Designing an antibody against a GIN domain protein from Alistipes putredinis

The target is a putative auto-transporter adhesin head GIN domain-containing protein from Alistipes putredinis, and the sequence here may be just one domain of it.

Target sequence: MQNLVKASFIISGGSHAKISATCDTASIECSGGSELTLTGASANANIICSGGSRCYAYDFATETATVDISGGSDLEITVTGSLTGDNSGGSHIRYKGTPSYMNINNTGGSTTAAAE

The binder is an antibody Fv, made of heavy-chain and light-chain variable domains. Residues are numbered sequentially along each chain, not by an antibody convention.

Starting design: VH: QVQLVQSGAEVKKPGSSVKVSCKASGGTSSDYETGWVRQAPGQGLEWVGSVDPEFGIANYARKFQGRVTITADKSSNIAYMELTSLRFEDTAVYYCARVDFSPTDSNNQRYRKRLDVWGQGTTVTVSS VL: QSALTQPPSASGSPGQSVTISCTGTYNDVDWADDVSWYQQHAGKVPKLMIFEANKRASGVPDRFSGSKSGNTASLTVSGLQAEDEADYYCSSLDALLNQFVFGGGTKLTVL

Computed backbone of the complex, before any changes:
Amino acid sequence: MQNLVKASFIISGGSHAKISATCDTASIECSGGSELTLTGASANANIICSGGSRCYAYDFATETATVDISGGSDLEITVTGSLTGDNSGGSHIRYKGTPSYMNINNTGGSTTAAAE
Amino acid sequence: QVQLVQSGAEVKKPGSSVKVSCKASGGTSSDYETGWVRQAPGQGLEWVGSVDPEFGIANYARKFQGRVTITADKSSNIAYMELTSLRFEDTAVYYCARVDFSPTDSNNQRYRKRLDVWGQGTTVTVSS
Amino acid sequence: QSALTQPPSASGSPGQSVTISCTGTYNDVDWADDVSWYQQHAGKVPKLMIFEANKRASGVPDRFSGSKSGNTASLTVSGLQAEDEADYYCSSLDALLNQFVFGGGTKLTVL
């Protein structure tokens, strides 16, 4: 029997936040031009970035990430297993790690690329 | 060239724990996953799990979930595999191996992987 | 998760060619593109021979070759030599789990 630890954070309205979380599932929503610096680790991460927001999470490592990045937003993330989701509206995803599975739908001039 | 050197053979009683180490040395240093594979006497190769030494993220085969802990100390280049609640059927040679990788050429780049460098193996014998 | 099936044994005389198969169930359209083959002599550690279906690892003689067709990957050893007598394992990565799967192994005997 496994205890599941979930963490959920919503950052909006141009806010600047720094969060450290170690959990089974992280749920992150950034909007309205907000900026988030995220550190720690999880087994699963669900990340929504919109409205020109920025999520700096190279120091947050996860096995499975599901993302929805839009509105000219930027995501930096570390993933070891799978990275899936949507990337639209001229948004950018940069990732570290060597994910064995990738399925990101890049539209509207958006890009997903390994970190340099 | 990279070499993986494992800790020595262990004889353990049922119900106890074993912790095997795997030190990487030589060659080009990089942050590769360390995989663990076991082989019971007269049997084939069986995946146990892996750890990413830079990020510390471990991945375990379902059969071992709850009994195995795989860790890495990036400062020392040593990875560890600890198996608890040992049973007679855990008697095996335990190998560590470097997980080598290469990106695909396709859209939504992903990585293909293989075990390119193996440690010498650590024999774990579980007997009463 | 798909299993990888190998014949339990194979044999050939010196100078002949032997092909060992590795068949998987079709759950991952690209599984065969990431098949590796490992050689293990009795009492020794496994050694990577072939990766990505048909690429030879460094130092592996060109008489070892890999191929794939449909749901089957193959290892071919041509110009069979006595030192090729060993166990051979195919392996592929379960991409969604980031976990390796191994075939049951094939004991190659040189007659």

The site spans strands and loops of the target. It includes the loop stretch Gly97, Thr98, Pro99 and Ser100, which runs into strand residues Tyr101 and Met102, and a neighbouring patch formed by Ala61, Glu63, Thr78 and Thr80. All structures and outcomes here are computed rather than measured, with each swap's effect inferred from the predicted interface. Antibody residues are marked heavy-chain or light-chain throughout.

1. Problem: Is swapping heavy-chain Asp52 to Tyr, in CDR-H2, predicted to make the antibody bind less or more avidly than the starting design? Solution: More avidly. The aspartate only grazes target Thr80, whereas the tyrosine packs against it and, in this model, hydrogen bonds to target Thr98. A long aromatic side chain with a hydroxyl tip probably suits these threonines, each of which offers a methyl group and a hydroxyl. This mutant becomes the best design so far.

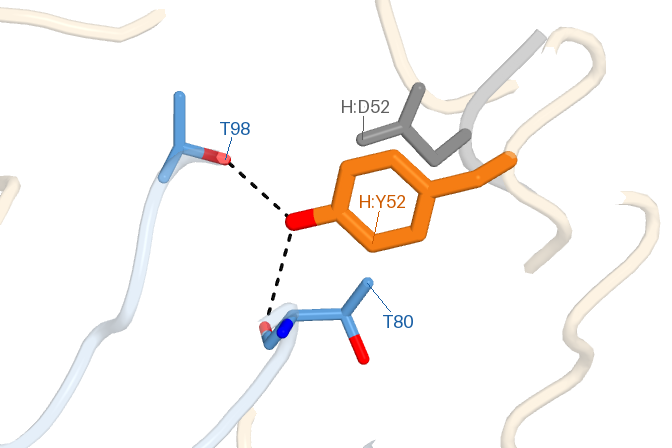
Heavy-chain Asp52 to Tyr near target Thr80 and Thr98, with the old side chain in gray, the new one in orange and target residues in blue. Throughout, dashed lines are the polar contacts of just the one model drawn; the text follows the consensus of the predictions, so the two can differ.

2. Problem: Up, down or flat: where does predicted binding go after heavy-chain Phe55 to Gly, also in CDR-H2? Solution: Far down. The phenylalanine lies against target Ala61 and Thr78, and with glycine the antibody has no dependable modelled placement. The ring likely covers the nonpolar surface of these small residues, while glycine leaves it bare and may loosen the loop. Heavy-chain Phe55 stays.

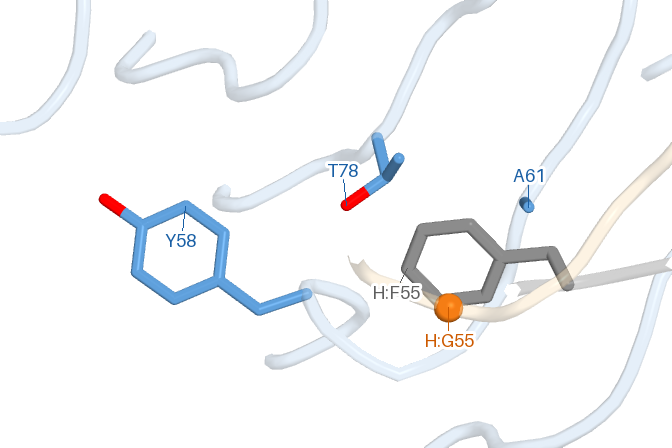
Heavy-chain Phe55 to Gly, with target Tyr58, Ala61 and Thr78.

3. Problem: If we swap light-chain Ala95 to Pro in CDR-L3, do we lose predicted affinity? Solution: Yes, a great deal. The alanine hydrogen bonds through its backbone to target Ser100 and rests against target Tyr101. Proline keeps both interactions and also packs against the serine, so the contacts do not explain the drop. Its ring may constrain the backbone unfavorably at this point in the loop. The swap is discarded.

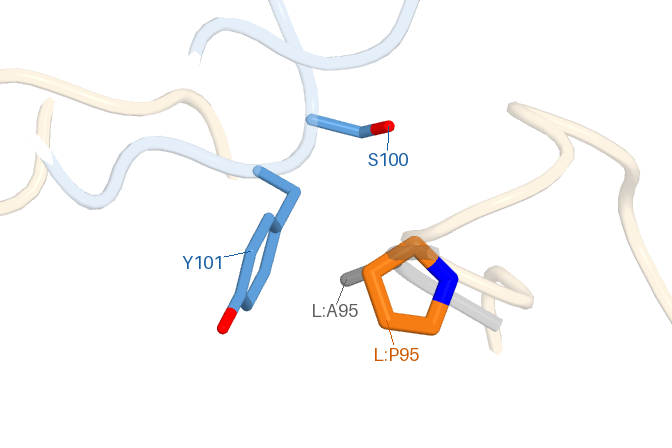
Light-chain Ala95 to Pro, with target Ser100 and Tyr101.

4. Problem: Is heavy-chain Glu33 to Ile, in CDR-H1, predicted to strengthen or weaken binding? Solution: To strengthen it. The glutamate has no consistent contact with the target, and the isoleucine only brushes target Thr98. Elsewhere, light-chain Asn98 gains packing against target Gly81. With so little direct contact, the benefit may come from removing a charge that has no target partner at the edge of the interface. Heavy-chain Ile33 joins Tyr52 in the best design so far.

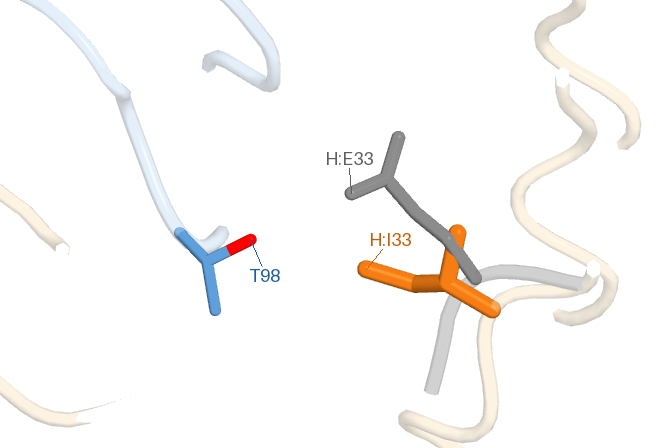
Heavy-chain Glu33 to Ile, with target Thr98.

5. Problem: Suppose we are deciding whether to order the heavy-chain Arg110 to Ser mutant, altered in CDR-H3. Is it expected to bind better or worse than the best design so far? Solution: Much worse. The arginine packs against target Ser100 and Met102, while the serine mutant cannot be placed on the target with confidence. Arginine offers a long hydrocarbon stem as well as a charge, and serine is probably too short to cover the same surface. The arginine is kept.

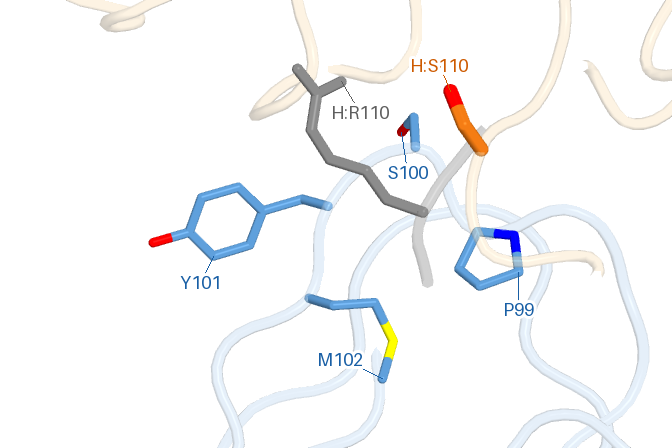
Heavy-chain Arg110 to Ser, laid onto the earlier design's pose, with target Pro99, Ser100, Tyr101 and Met102.

6. Problem: Can you tell whether light-chain Leu93 to Gln, in CDR-L3, gives less or more avid predicted binding than the best design so far? Solution: Less avid. Both side chains make only glancing contact with target Ser100, but in the mutant, light-chain Asn98 stops packing against that serine. The leucine may help shape its own loop in a way that polar glutamine does not. We keep the leucine.

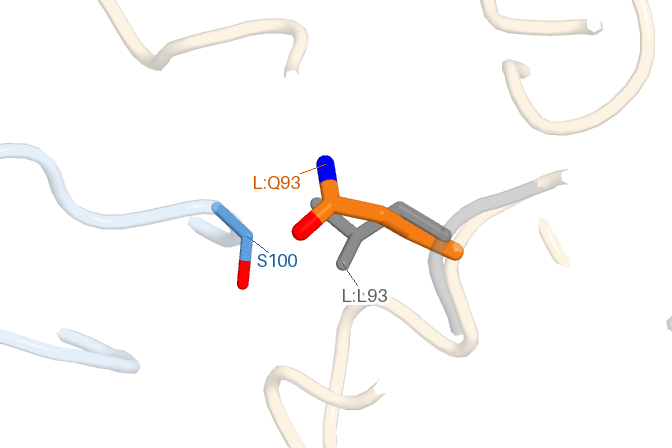
Light-chain Leu93 to Gln, with target Ser100.

7. Problem: Does modelled binding go up, go down or stay flat after light-chain Leu93 to Asn? Solution: Down. Like leucine, asparagine just skims target Ser100. Heavy-chain Ile57 gains contact with target Thr62, and light-chain Ala95 with target Ser100, but light-chain Asn98 again loses its packing on that serine. Both amides share this loss, which suggests that a hydrophobic side chain here holds its neighbours in position. The leucine remains.

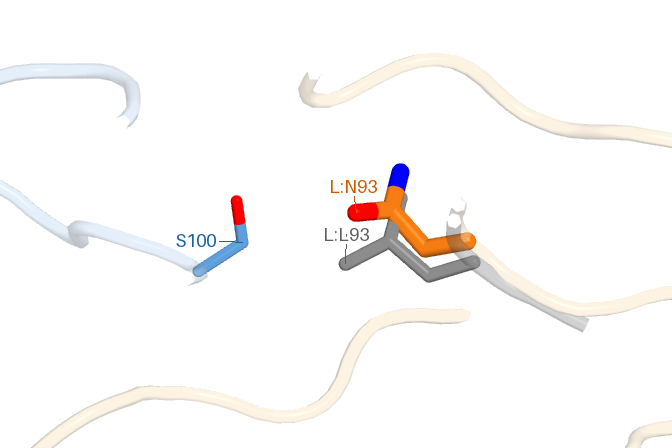
Light-chain Leu93 to Asn, with target Ser100.

8. Problem: Does swapping light-chain Leu97 to Phe, further along CDR-L3, cost us predicted affinity? Solution: Yes, it falls. The leucine lightly touches target Glu63, while the phenylalanine finds no lasting target contact, although heavy-chain Ile57 picks up target Thr62. These small changes explain little, but a rigid ring may fit the loop less well than leucine. The swap is not carried forward.

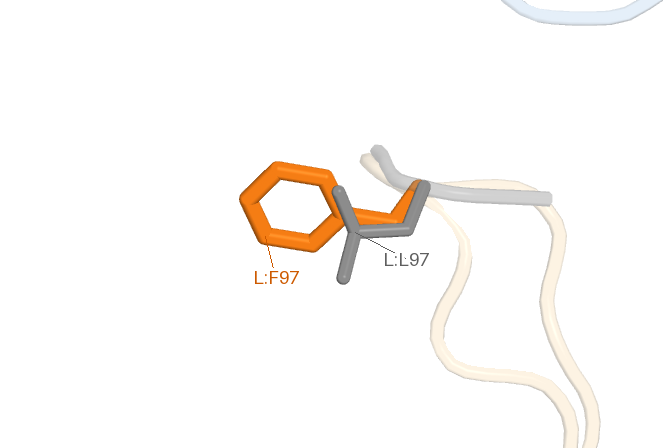
Light-chain Leu97 to Phe, with no target residue close enough to be drawn.

9. Problem: Should we expect light-chain Ala95 to Arg, in CDR-L3, to strengthen or weaken binding? Solution: Neither; predicted binding stays about the same. Arginine preserves alanine's backbone hydrogen bond to target Ser100 and its packing against target Tyr101, and heavy-chain Tyr52 gains a hydrogen bond to the backbone of target Thr80. Taken with the proline mutant, this suggests that backbone geometry matters more here than side-chain size. The best design so far retains alanine.

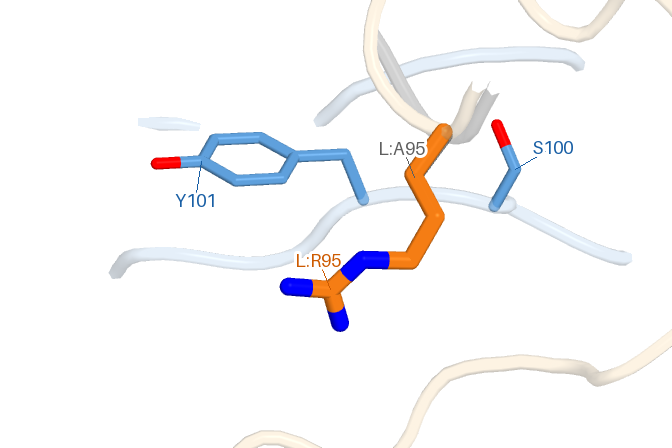
Light-chain Ala95 to Arg, with target Ser100 and Tyr101.

10. Problem: Before ordering the light-chain Asn98 to Thr mutant, another CDR-L3 swap, should we expect better or worse binding than from the best design so far? Solution: Far worse. The asparagine hydrogen bonds to the backbone of target Thr80 and nestles against target Gly81 and Ser100. With threonine, no reliable bound arrangement emerges. Threonine is polar too, but it is shorter and branches next to the backbone, so it probably cannot reproduce the amide's reach. The asparagine stays.

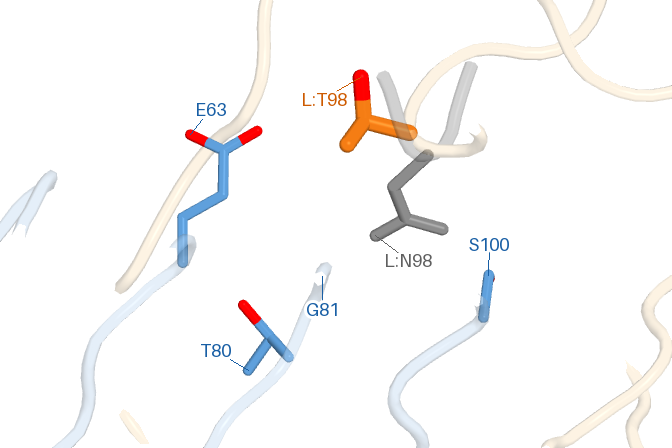
Light-chain Asn98 to Thr, with target Glu63, Thr80, Gly81 and Ser100.

11. Problem: Would you expect heavy-chain Tyr111 to Arg, in CDR-H3, to bind less or more avidly than the best design so far? Solution: Much less avidly, by prediction. The tyrosine packs against target Thr98 and Pro99 and makes a backbone-to-backbone hydrogen bond with the proline. Arginine keeps only the threonine contact. Its neighbours shift too: heavy-chain Asn108 loses target Met102, heavy-chain Arg110 loses target Ser100, and heavy-chain Gln109 trades its backbone hydrogen bond to target Tyr95 for one to the backbone of target Met102. Aromatic rings pack well against proline, and this pairing may anchor the whole loop. We keep the tyrosine.

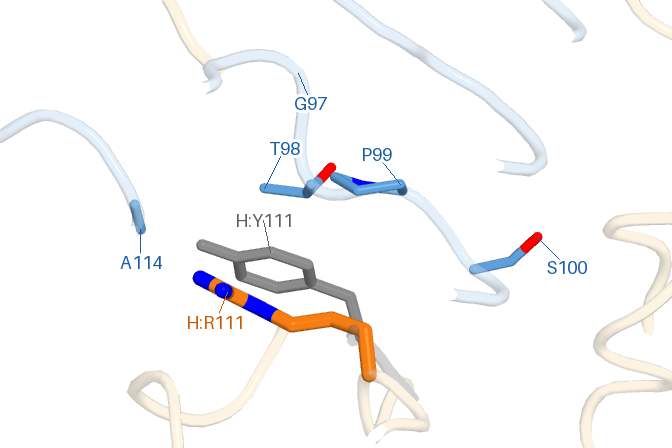
Heavy-chain Tyr111 to Arg, with target Gly97, Thr98, Pro99, Ser100 and Ala114.

12. Problem: Up, down or flat: what is predicted for binding after heavy-chain Gln109 to Asn, in the same loop? Solution: Down. Either residue hydrogen bonds through its backbone to target Tyr95, but the adjacent heavy-chain Asn108 loses its hydrogen bond to the backbone of target Ile104. Heavy-chain Tyr52 gains a bond to the backbone of target Thr80, and heavy-chain Ile57 gains contact with target Thr62, apparently without making up the difference. The shorter side chain may alter how the loop sits. Glutamine is retained.

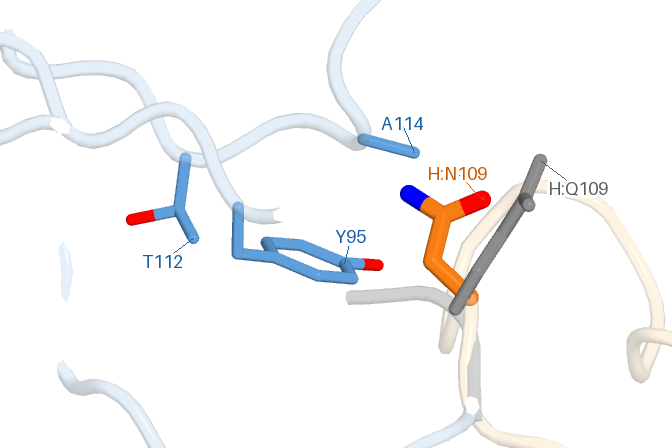
Heavy-chain Gln109 to Asn, with target Tyr95, Thr112 and Ala114.

13. Problem: If we swap heavy-chain Tyr52 to Pro in CDR-H2, is affinity predicted to fall? Solution: Yes, sharply. In the best design so far the tyrosine packs against target Thr80, and the proline mutant has no trustworthy position on the target. Lost packing is unlikely to be the whole story, since the original aspartate hardly touched that threonine and the antibody still docked. Proline may also distort the loop. The tyrosine stays.

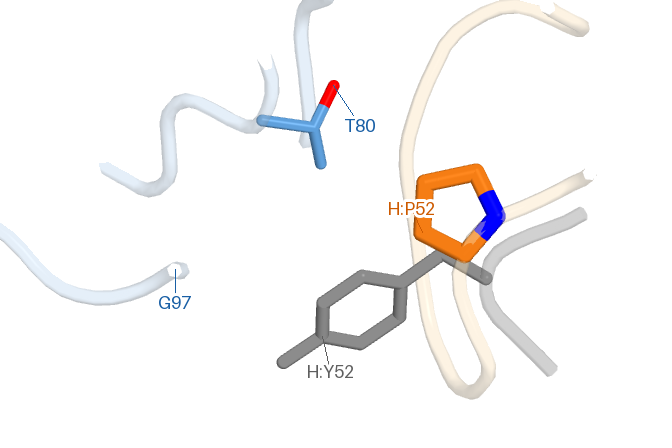
Heavy-chain Tyr52 to Pro, laid onto the earlier design's pose, with target Thr80 and Gly97.

14. Problem: Is light-chain Leu96 to Pro, in CDR-L3, predicted to strengthen or weaken binding? Solution: Neither; it stays about level. Both residues pack against target Tyr101, and heavy-chain Ile57 gains contact with target Thr62. Proline presumably supplies enough nonpolar surface for the tyrosine ring, and the backbone seems to accept it here, unlike one position earlier. The swap is not adopted.

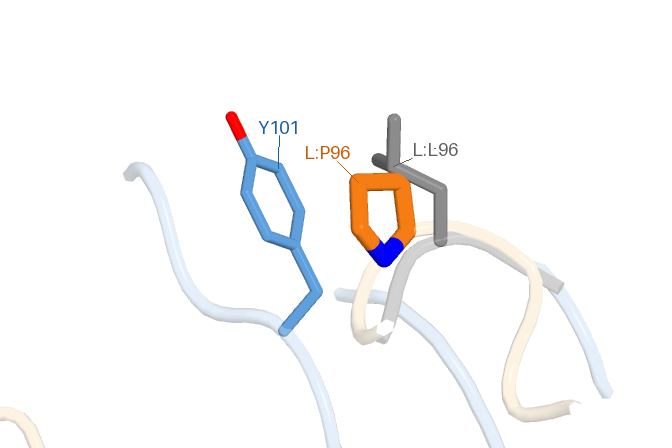
Light-chain Leu96 to Pro, with target Tyr101.

The best design overall is mutant 4, which carries heavy-chain Asp52 to Tyr and heavy-chain Glu33 to Ile. It is predicted to bind far better than the starting design, though its modelled interface is only moderately certain.

Final design: VH: QVQLVQSGAEVKKPGSSVKVSCKASGGTSSDYITGWVRQAPGQGLEWVGSVYPEFGIANYARKFQGRVTITADKSSNIAYMELTSLRFEDTAVYYCARVDFSPTDSNNQRYRKRLDVWGQGTTVTVSS VL: QSALTQPPSASGSPGQSVTISCTGTYNDVDWADDVSWYQQHAGKVPKLMIFEANKRASGVPDRFSGSKSGNTASLTVSGLQAEDEADYYCSSLDALLNQFVFGGGTKLTVL

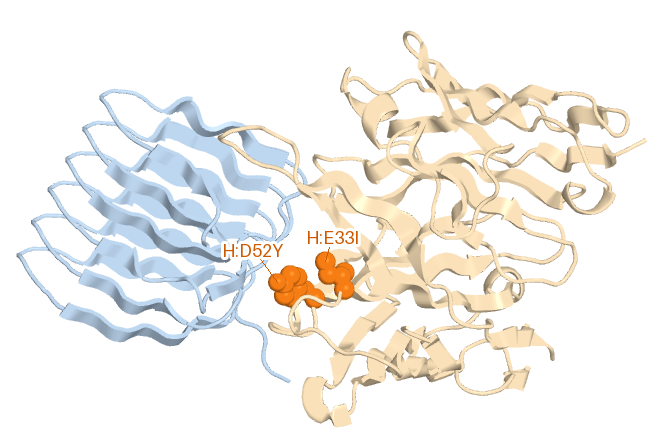
The whole final complex, with the target in pale blue, the antibody in pale orange and the side chains that differ from the start as orange spheres.

What does this target want from a binder? The predictions favor aromatic rings against its small side chains: heavy-chain Tyr52 on target Thr80, heavy-chain Phe55 on target Ala61 and Thr78, and heavy-chain Tyr111 on target Thr98 and Pro99. They also favor the long side chain of heavy-chain Arg110 across target Ser100 and Met102, and the amide of light-chain Asn98 reaching the backbone of target Thr80. Heavy-chain Asn108 and Lys113 add hydrogen bonds to target Ile104 and Thr98, respectively, but were never swapped.

Around these contacts, the predictions prefer isoleucine to glutamate at heavy-chain 33, glutamine to asparagine at heavy-chain 109, and leucine at light-chain 93 and 97. Beside target Tyr101 there is some freedom, with arginine tolerated at light-chain 95 and proline at light-chain 96. The predictions argue against shortening the main contact side chains, trading the ring of heavy-chain Tyr111 for arginine, making light-chain 93 polar, or placing proline at heavy-chain 52 or light-chain 95.